Substitutions in a nanobody directed at an Acer phloem protein 2-like protein

The site on this target, the PHLOEM PROTEIN 2-LIKE A9-like protein of Acer, poses a problem of mixed chemistry. It is rich in aromatic residues, including Trp31, Tyr37, Trp72, Trp121, Tyr165 and Trp168, whose rings offer broad nonpolar faces but also carry groups able to hydrogen bond. An acidic residue, Glu74, lies among them. The binder is a 119-residue nanobody, numbered sequentially along its chain rather than by an antibody scheme.

Target sequence: MSHHEPESSEVSKTADETEITIRPRGFNIVWGKDTRYWQLPEKSLIIKTSTAEDLNRNKDTEAAAELKQVCWLEITGSVDVKAGKKYAIEFQVSMKPDAFGWSGCPVFMMAKVGKKGKYIWKKITTLEKRTNTDPFSIPETNSQLTIDVSSNATAPDNKLFFGLYEVWSGKWKGGLLIHKAIIRQI

Starting nanobody sequence: QVQLVESGGGLVQAGGSLRLSCGASGTTFRYYGMGWYRQASGKQRELVASILNKGLTLYADSVKGRFTISRDNAKNTVYLQMNSLKPEDTAVYYCKAWGSRGPGIEQYWGQGTQVTVSS

The two are predicted to dock like this:
Amino acid sequence: MSHHEPESSEVSKTADETEITIRPRGFNIVWGKDTRYWQLPEKSLIIKTSTAEDLNRNKDTEAAAELKQVCWLEITGSVDVKAGKKYAIEFQVSMKPDAFGWSGCPVFMMAKVGKKGKYIWKKITTLEKRTNTDPFSIPETNSQLTIDVSSNATAPDNKLFFGLYEVWSGKWKGGLLIHKAIIRQI
Amino acid sequence: QVQLVESGGGLVQAGGSLRLSCGASGTTFRYYGMGWYRQASGKQRELVASILNKGLTLYADSVKGRFTISRDNAKNTVYLQMNSLKPEDTAVYYCKAWGSRGPGIEQYWGQGTQVTVSS
């Protein structure tokens, strides 16, 4: 399996630690190392010799992972979370003009806290045929994926696992851009 | 070459239970998703339950709380425990295995086992 393994340097938090952002190279991405199926943004390994290189580094950290085509869509991540808090999980994505294969596909987001936690699920229906390429969040704001963290959670059971899945249809699909995931204390 | 063989189907009264088994041969299945689909007469085949290689499960709404999928990788076997059966559960039940080891998706189907729930 040509996995892309998550890079911890791609995870950042706001100063008050209420918002966690995961850039695309911070996910586990099935087939993510194979450029036939995915195009990941380059690391910020920009030559450190000029101002233009600094701008390129910043641009690369904002770049999206492109799903060129797969039958098996699986993107996962994990972050440390605080006991007794509630979190909303979202991906910020966009669809290329030539996106395909999403009609009728049962896309799901899921989350759990701790390795032994129960998964919660949210079906995603907003990837099917869009008329513009602007970034948007999944799930939609009026249908958030939220999870409570037990007040007794301690390491290692204070880890939130989450993912985006389409592994059932057997259909080729592509043209999805993953910009980031956001884990927000609410 | 992967082969899937279902067993455990039969006739049962409403409210009863059955346990379906699907034995797999020809390769190790710990890297595959496994699942049960069903097809009632005149209907399209529909997902009942699935279990991914890492243990993630998904159930159709119509069976949540009544059916439990599990897998035993040492025996290359996936199970469907069906409790509180209803006449609407009457169908041929198919085992499916699938995975993405190459450019496409590999998928395999069993021959099916009949489940009939009488009122």

All structures and binding effects described here are inferred by computation, not observed. Each step modifies the reference, meaning the best design so far, and is compared with it. Substitutions always refer to the binder.

Step 1. S50W replaces a small CDR2 residue that hydrogen bonds to the target's Trp168. The predicted effect on binding is detrimental, and the reference stands. The variant yields no reliable model of the complex, so its contacts are unknown. Tryptophan removes the serine hydroxyl and probably demands more room than is available beside Trp168.

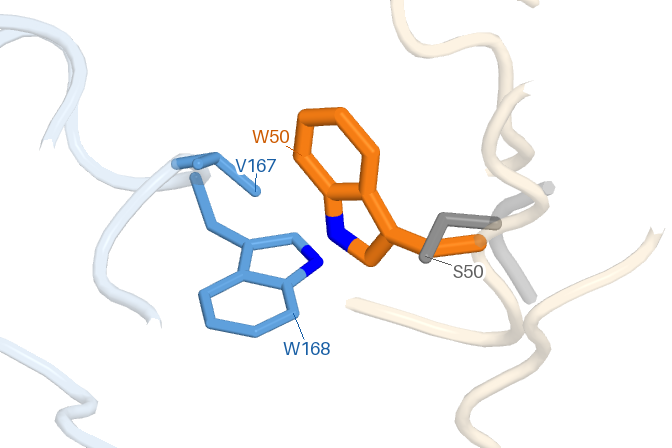
S50W beside the target's Val167 and Trp168, with the old side chain in gray, the new one in orange and target residues in blue. Each close-up shows one of several predicted models, with close polar atoms joined by dashes; some don't hold up in repeat predictions, and the text doesn't count them.

Step 2. L52R changes a CDR2 leucine that rests against the target's Tyr165 and Val167. The substitution is predicted to be strongly unfavorable and is discarded. Here too, the binder cannot be placed with confidence. A plausible cause is the cost of putting a charged group against a largely nonpolar patch.

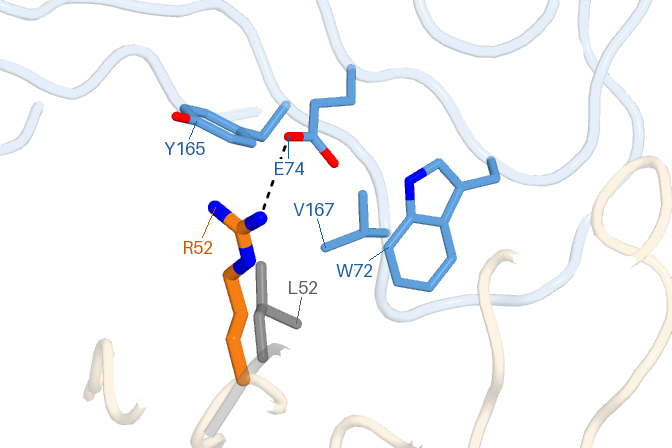
L52R with the target's Trp72, Glu74, Tyr165 and Val167.

Step 3. W98V shrinks a CDR3 tryptophan that lies against the target's Trp72 and Trp168 and hydrogen bonds to the backbone of Val167. Modelled binding deteriorates, and the reference is unchanged. Val98 reaches only Trp72. Elsewhere, the binder's Leu56 leaves target Trp121, and its Ser100 loses a hydrogen bond to target Trp31. The binder's own Tyr37 and Lys96 gain hydrogen bonds to the backbone of target Trp168, and Ser50 settles against that residue. These gains apparently cannot replace the broad ring and NH donor of the indole.

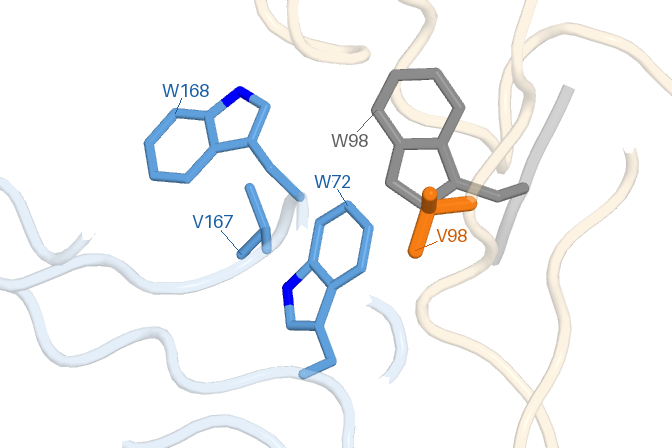
W98V with the target's Trp72, Val167 and Trp168.

Step 4. P103S alters a CDR3 proline that sits against the target's Tyr37. The computed result is a loss relative to the reference, so proline stays. No dependable binding arrangement emerges. Serine offers less nonpolar surface to the tyrosine ring and leaves the loop more flexible, and either could contribute.

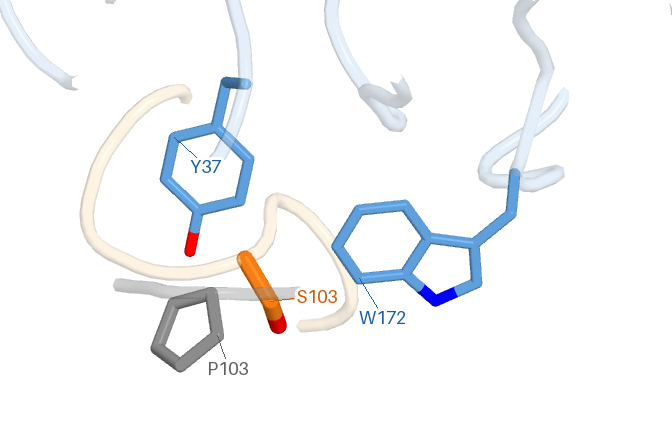
P103S with the target's Tyr37 and Trp172.

Step 5. L56F and P103W are introduced together. Leu56, in CDR2, contacts the target's Met110, Tyr119, Trp121 and Tyr165, while Pro103 meets target Tyr37. The pair brings no appreciable shift in predicted binding and is not adopted. Phe56 keeps most of the leucine's partners but trades Tyr165 for Trp168. Trp103 lies against target Trp172 and hydrogen bonds through its backbone to target Tyr37, and the binder's Leu52 now reaches Trp168. Both positions seem able to accommodate a ring, although opposing effects could be cancelling.

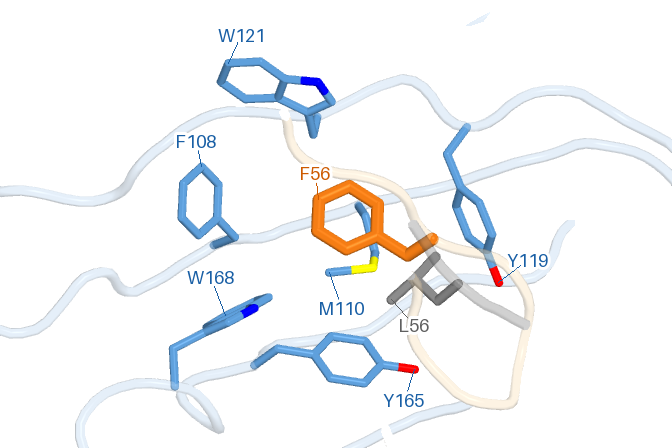
L56F with the target's Phe108, Met110, Tyr119, Trp121, Tyr165 and Trp168.

Step 6. L56G removes the side chain that spans the target's Met110, Tyr119, Trp121 and Tyr165. Its effect on computed binding is detrimental, and leucine is retained. Gly56 only grazes Tyr119, and the binder's Leu52 loses target Val167. The binder's Trp98 gains contact with Val167, and its Lys96 bonds to the backbone of Trp168. The decline most likely reflects the hydrophobic patch that glycine leaves uncovered.

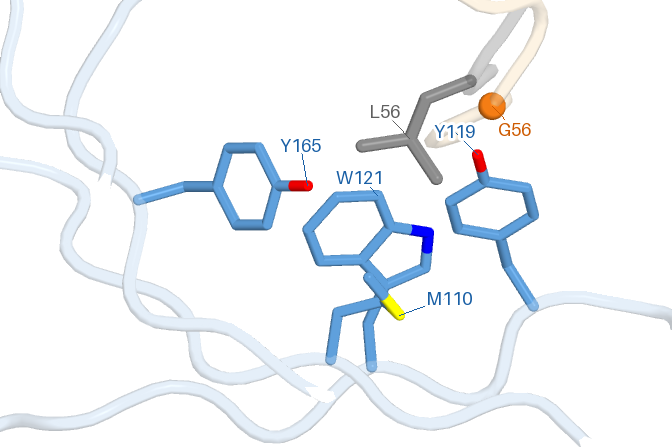
L56G with the target's Met110, Tyr119, Trp121 and Tyr165.

Step 7. Y32D replaces a CDR1 tyrosine that has no persistent contact with the target. The substitution is predicted to be favorable, and this variant becomes the reference. Asp32 lies against the target's Trp72, and the binder's Lys96 hydrogen bonds to the backbone of target Trp168. That bond also appears in the unfavorable variants of steps 3 and 6, so it does not guarantee a gain. The shorter side chain may let CDR1 settle against Trp72, but the contacts reveal no specific role for the negative charge.

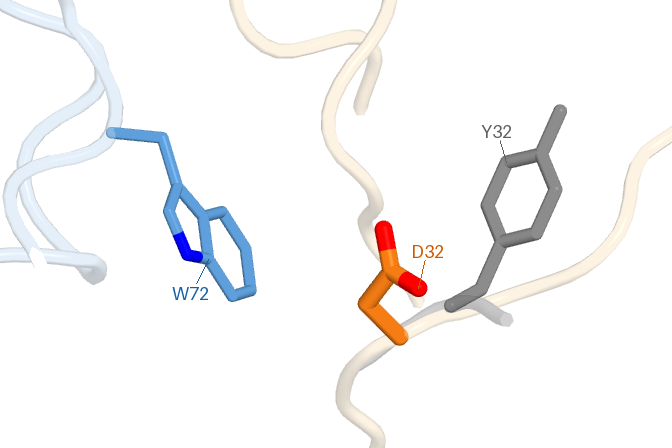
Y32D beside the target's Trp72.

Step 8. W98I puts a branched aliphatic residue in place of the tryptophan that contacts the target's Trp72 and Trp168 and bonds to the Val167 backbone. Predicted binding deteriorates sharply, and the substitution is dropped. Like valine, isoleucine keeps only Trp72, and the binder's Tyr37 bonds to the backbone of target Trp168. The binder's Leu56, Ser100 and Ile105 lose their contacts with target Met110, Trp31 and Trp72, respectively. Hydrophobicity alone thus seems insufficient at position 98.

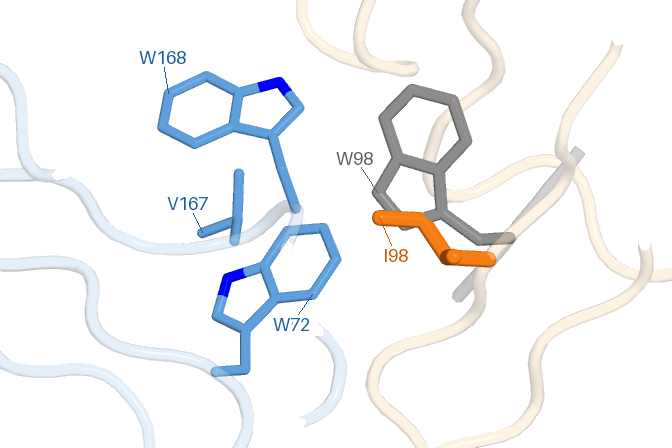
W98I with the target's Trp72, Val167 and Trp168.

Step 9. G102A adds a methyl group to a CDR3 glycine whose backbone hydrogen bonds to the target's Trp31. The modelled result is rough parity with the reference, which keeps its glycine. Ala102 rests against target Trp31 and Tyr37 instead of making that bond. The binder also loses the salt bridge from Lys54 to target Glu74, along with the contacts of Leu56 with Met110 and of Pro103 with Tyr37. The new packing may roughly offset these losses.

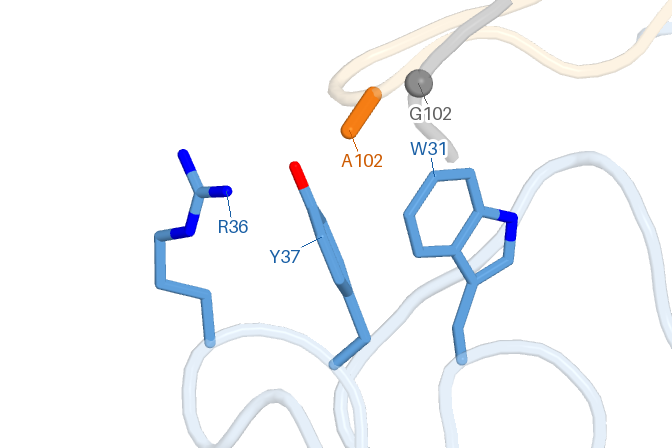
G102A with the target's Trp31, Arg36 and Tyr37.

Step 10. Q107Y changes a CDR3 glutamine that only brushes the target's Trp168. Introducing it gives a decline in expected binding, and it is not carried forward. Tyr107 makes no lasting contact with the target. So small a change in contacts does not explain the result.

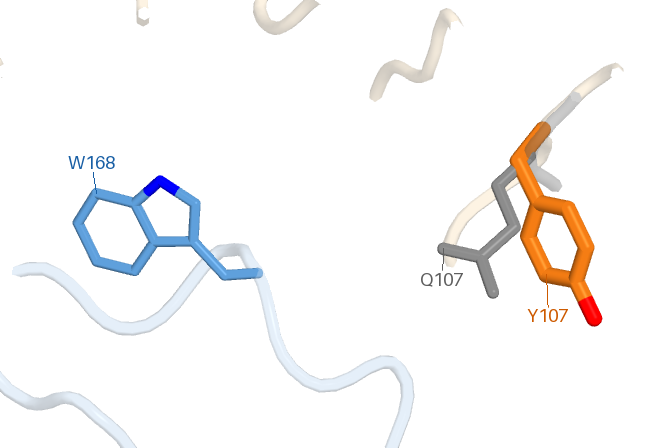
Q107Y near the target's Trp168.

Step 11. T57I replaces a CDR2 threonine whose backbone hydrogen bonds to the target's Trp121. The predicted effect on binding is detrimental, and the reference stands. Ile57 has no stable contact with the target in this model. Isoleucine has the same backbone groups as threonine, so the missing bond suggests a shift in how the loop sits, not an inability to form it.

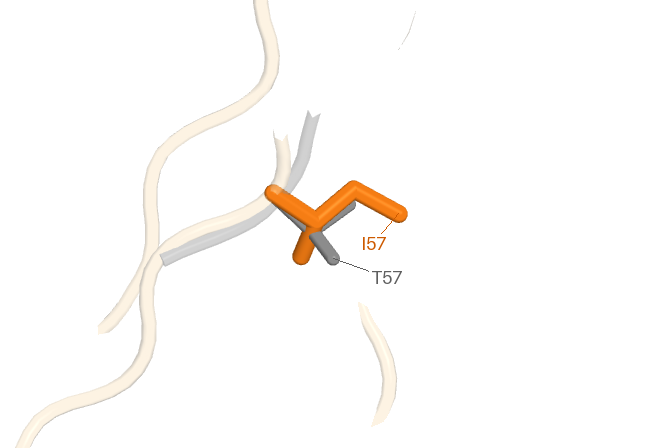
T57I, with the old binder overlaid on the new pose and no target residue close enough to be drawn.

Step 12. L56R places a charged residue where leucine covers the target's Met110, Tyr119, Trp121 and Tyr165. It is computed to be unfavorable for binding and is set aside. Arg56 lies against Tyr119 and Tyr165 and hydrogen bonds to both, but it misses Met110 and Trp121. The binder's Tyr59 picks up target Trp121, while its Lys54 loses the salt bridge to Glu74. As with glycine, poorer coverage of the nonpolar patch is a likely cost, which the added hydrogen bonds do not appear to repay.

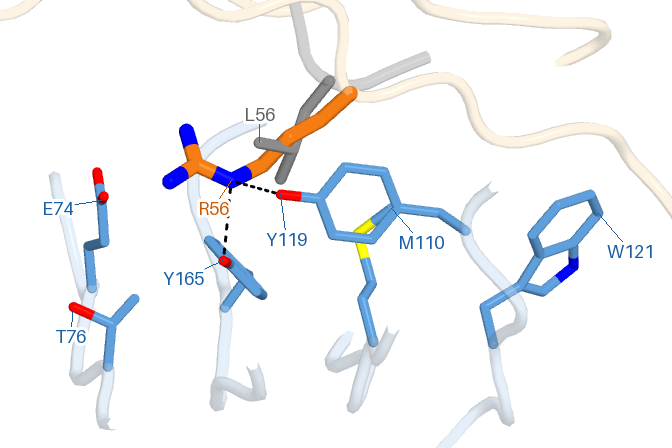
L56R with the target's Glu74, Thr76, Met110, Tyr119, Trp121 and Tyr165.

Step 13. S100R lengthens a CDR3 residue that hydrogen bonds to the target's Trp31 and touches Trp72. Predicted binding improves, and the variant, now carrying Y32D and S100R, becomes the reference. Arg100 keeps the contact with Trp72 but not the bond to Trp31. Arginine can lay its long chain and flat, cationic end against an indole ring, which may account for the gain, although the contacts alone do not establish this.

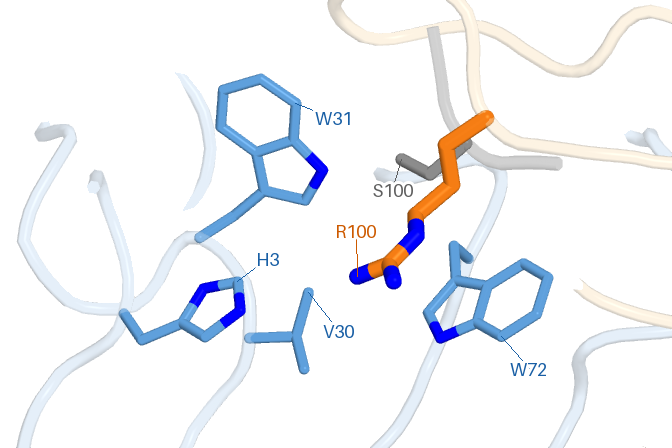
S100R with the target's His3, Val30, Trp31 and Trp72.

Step 14. W98I is tested again, now alongside Arg100. In this reference, Trp98 bonds to the backbone of the target's Val167 and lies against Trp168. The computed result is a large loss, so tryptophan remains. Ile98 touches Trp72 and Val167, and the backbone of the binder's Gly102 bonds to target Trp31. Every replacement tried at position 98 gives up both the Val167 hydrogen bond and the packing against Trp168, which makes these the probable basis of the preference for tryptophan.

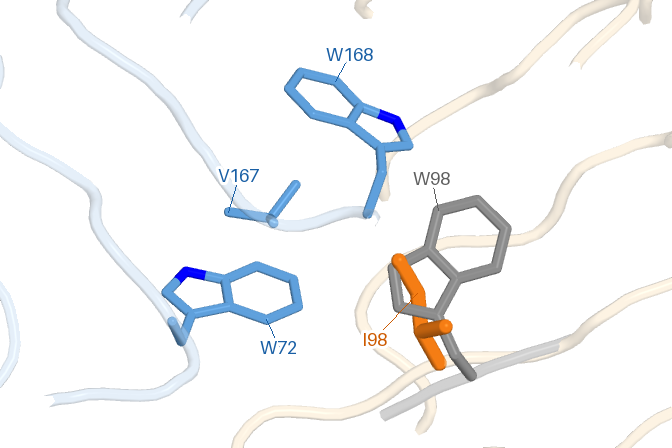
W98I in the Arg100 background, with the target's Trp72, Val167 and Trp168.

Step 15. L52F and T57I are combined in CDR2. In the reference, Leu52 contacts the target's Val167, and the backbone of Thr57 bonds to target Trp121. The pair gives an improvement in predicted binding, and both substitutions are kept. Phe52 reaches Trp72 and Trp168 as well as Val167, and this time Ile57 preserves the backbone bond. An uncharged ring plausibly suits this hydrophobic cluster, consistent with the poor result for arginine in step 2. However, L52F is never tested alone, and T57I is tested alone only on an earlier reference, so neither can be given the credit.

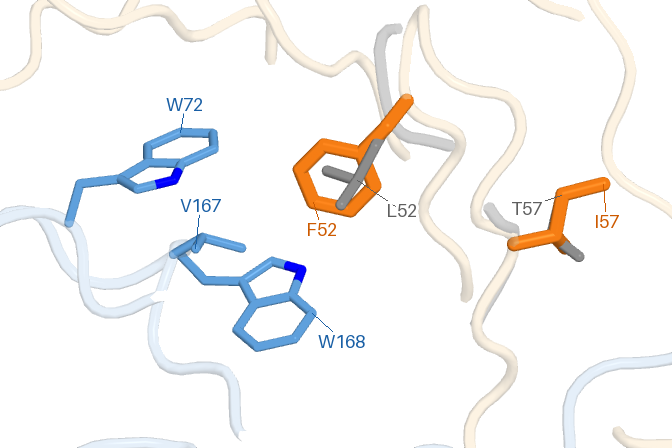
L52F and T57I, with the target's Trp72, Val167 and Trp168.

The best design overall is that of step 15, which carries Y32D, L52F, T57I and S100R. It is predicted to bind far better than the starting nanobody, and its interface is modelled with confidence.

Final nanobody sequence: QVQLVESGGGLVQAGGSLRLSCGASGTTFRYDGMGWYRQASGKQRELVASIFNKGLILYADSVKGRFTISRDNAKNTVYLQMNSLKPEDTAVYYCKAWGRRGPGIEQYWGQGTQVTVSS

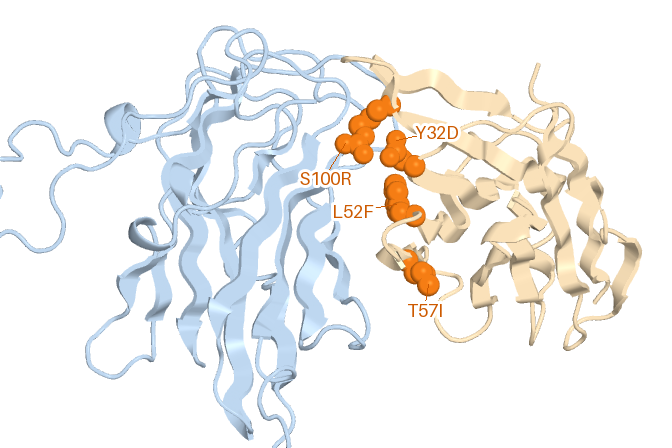
The final complex, with the target in pale blue, the binder in pale orange and the side chains that differ from the start as orange spheres.

For this target, the predictions favor a binder that covers the aromatic surface around Trp72 and Trp168 while keeping a set of well-placed polar links. Binder position 98 calls for tryptophan, which both packs against target Trp168 and bonds to the Val167 backbone. The binder's small Ser50 and its Lys96 add hydrogen bonds to Trp168. In CDR2, the favored design has phenylalanine at 52 and leucines at 56 and 58, which together cover target Trp72, Phe108, Tyr119, Trp121, Tyr165, Val167 and Trp168. It also has a salt bridge from Lys54 to target Glu74 and a backbone bond from position 57 to target Trp121.

The binder's Asp32 and Arg100 are favored beside target Trp72, while its Ile105 covers Cys71, Trp72 and Gly170, and its Pro103 meets target Tyr37 and Trp172. The predictions argue against tryptophan at binder position 50, arginine at 52 or 56, glycine at 56, valine or isoleucine at 98, serine at 103 and tyrosine at 107. Isoleucine at 57 is supported only in combination with the other final substitutions.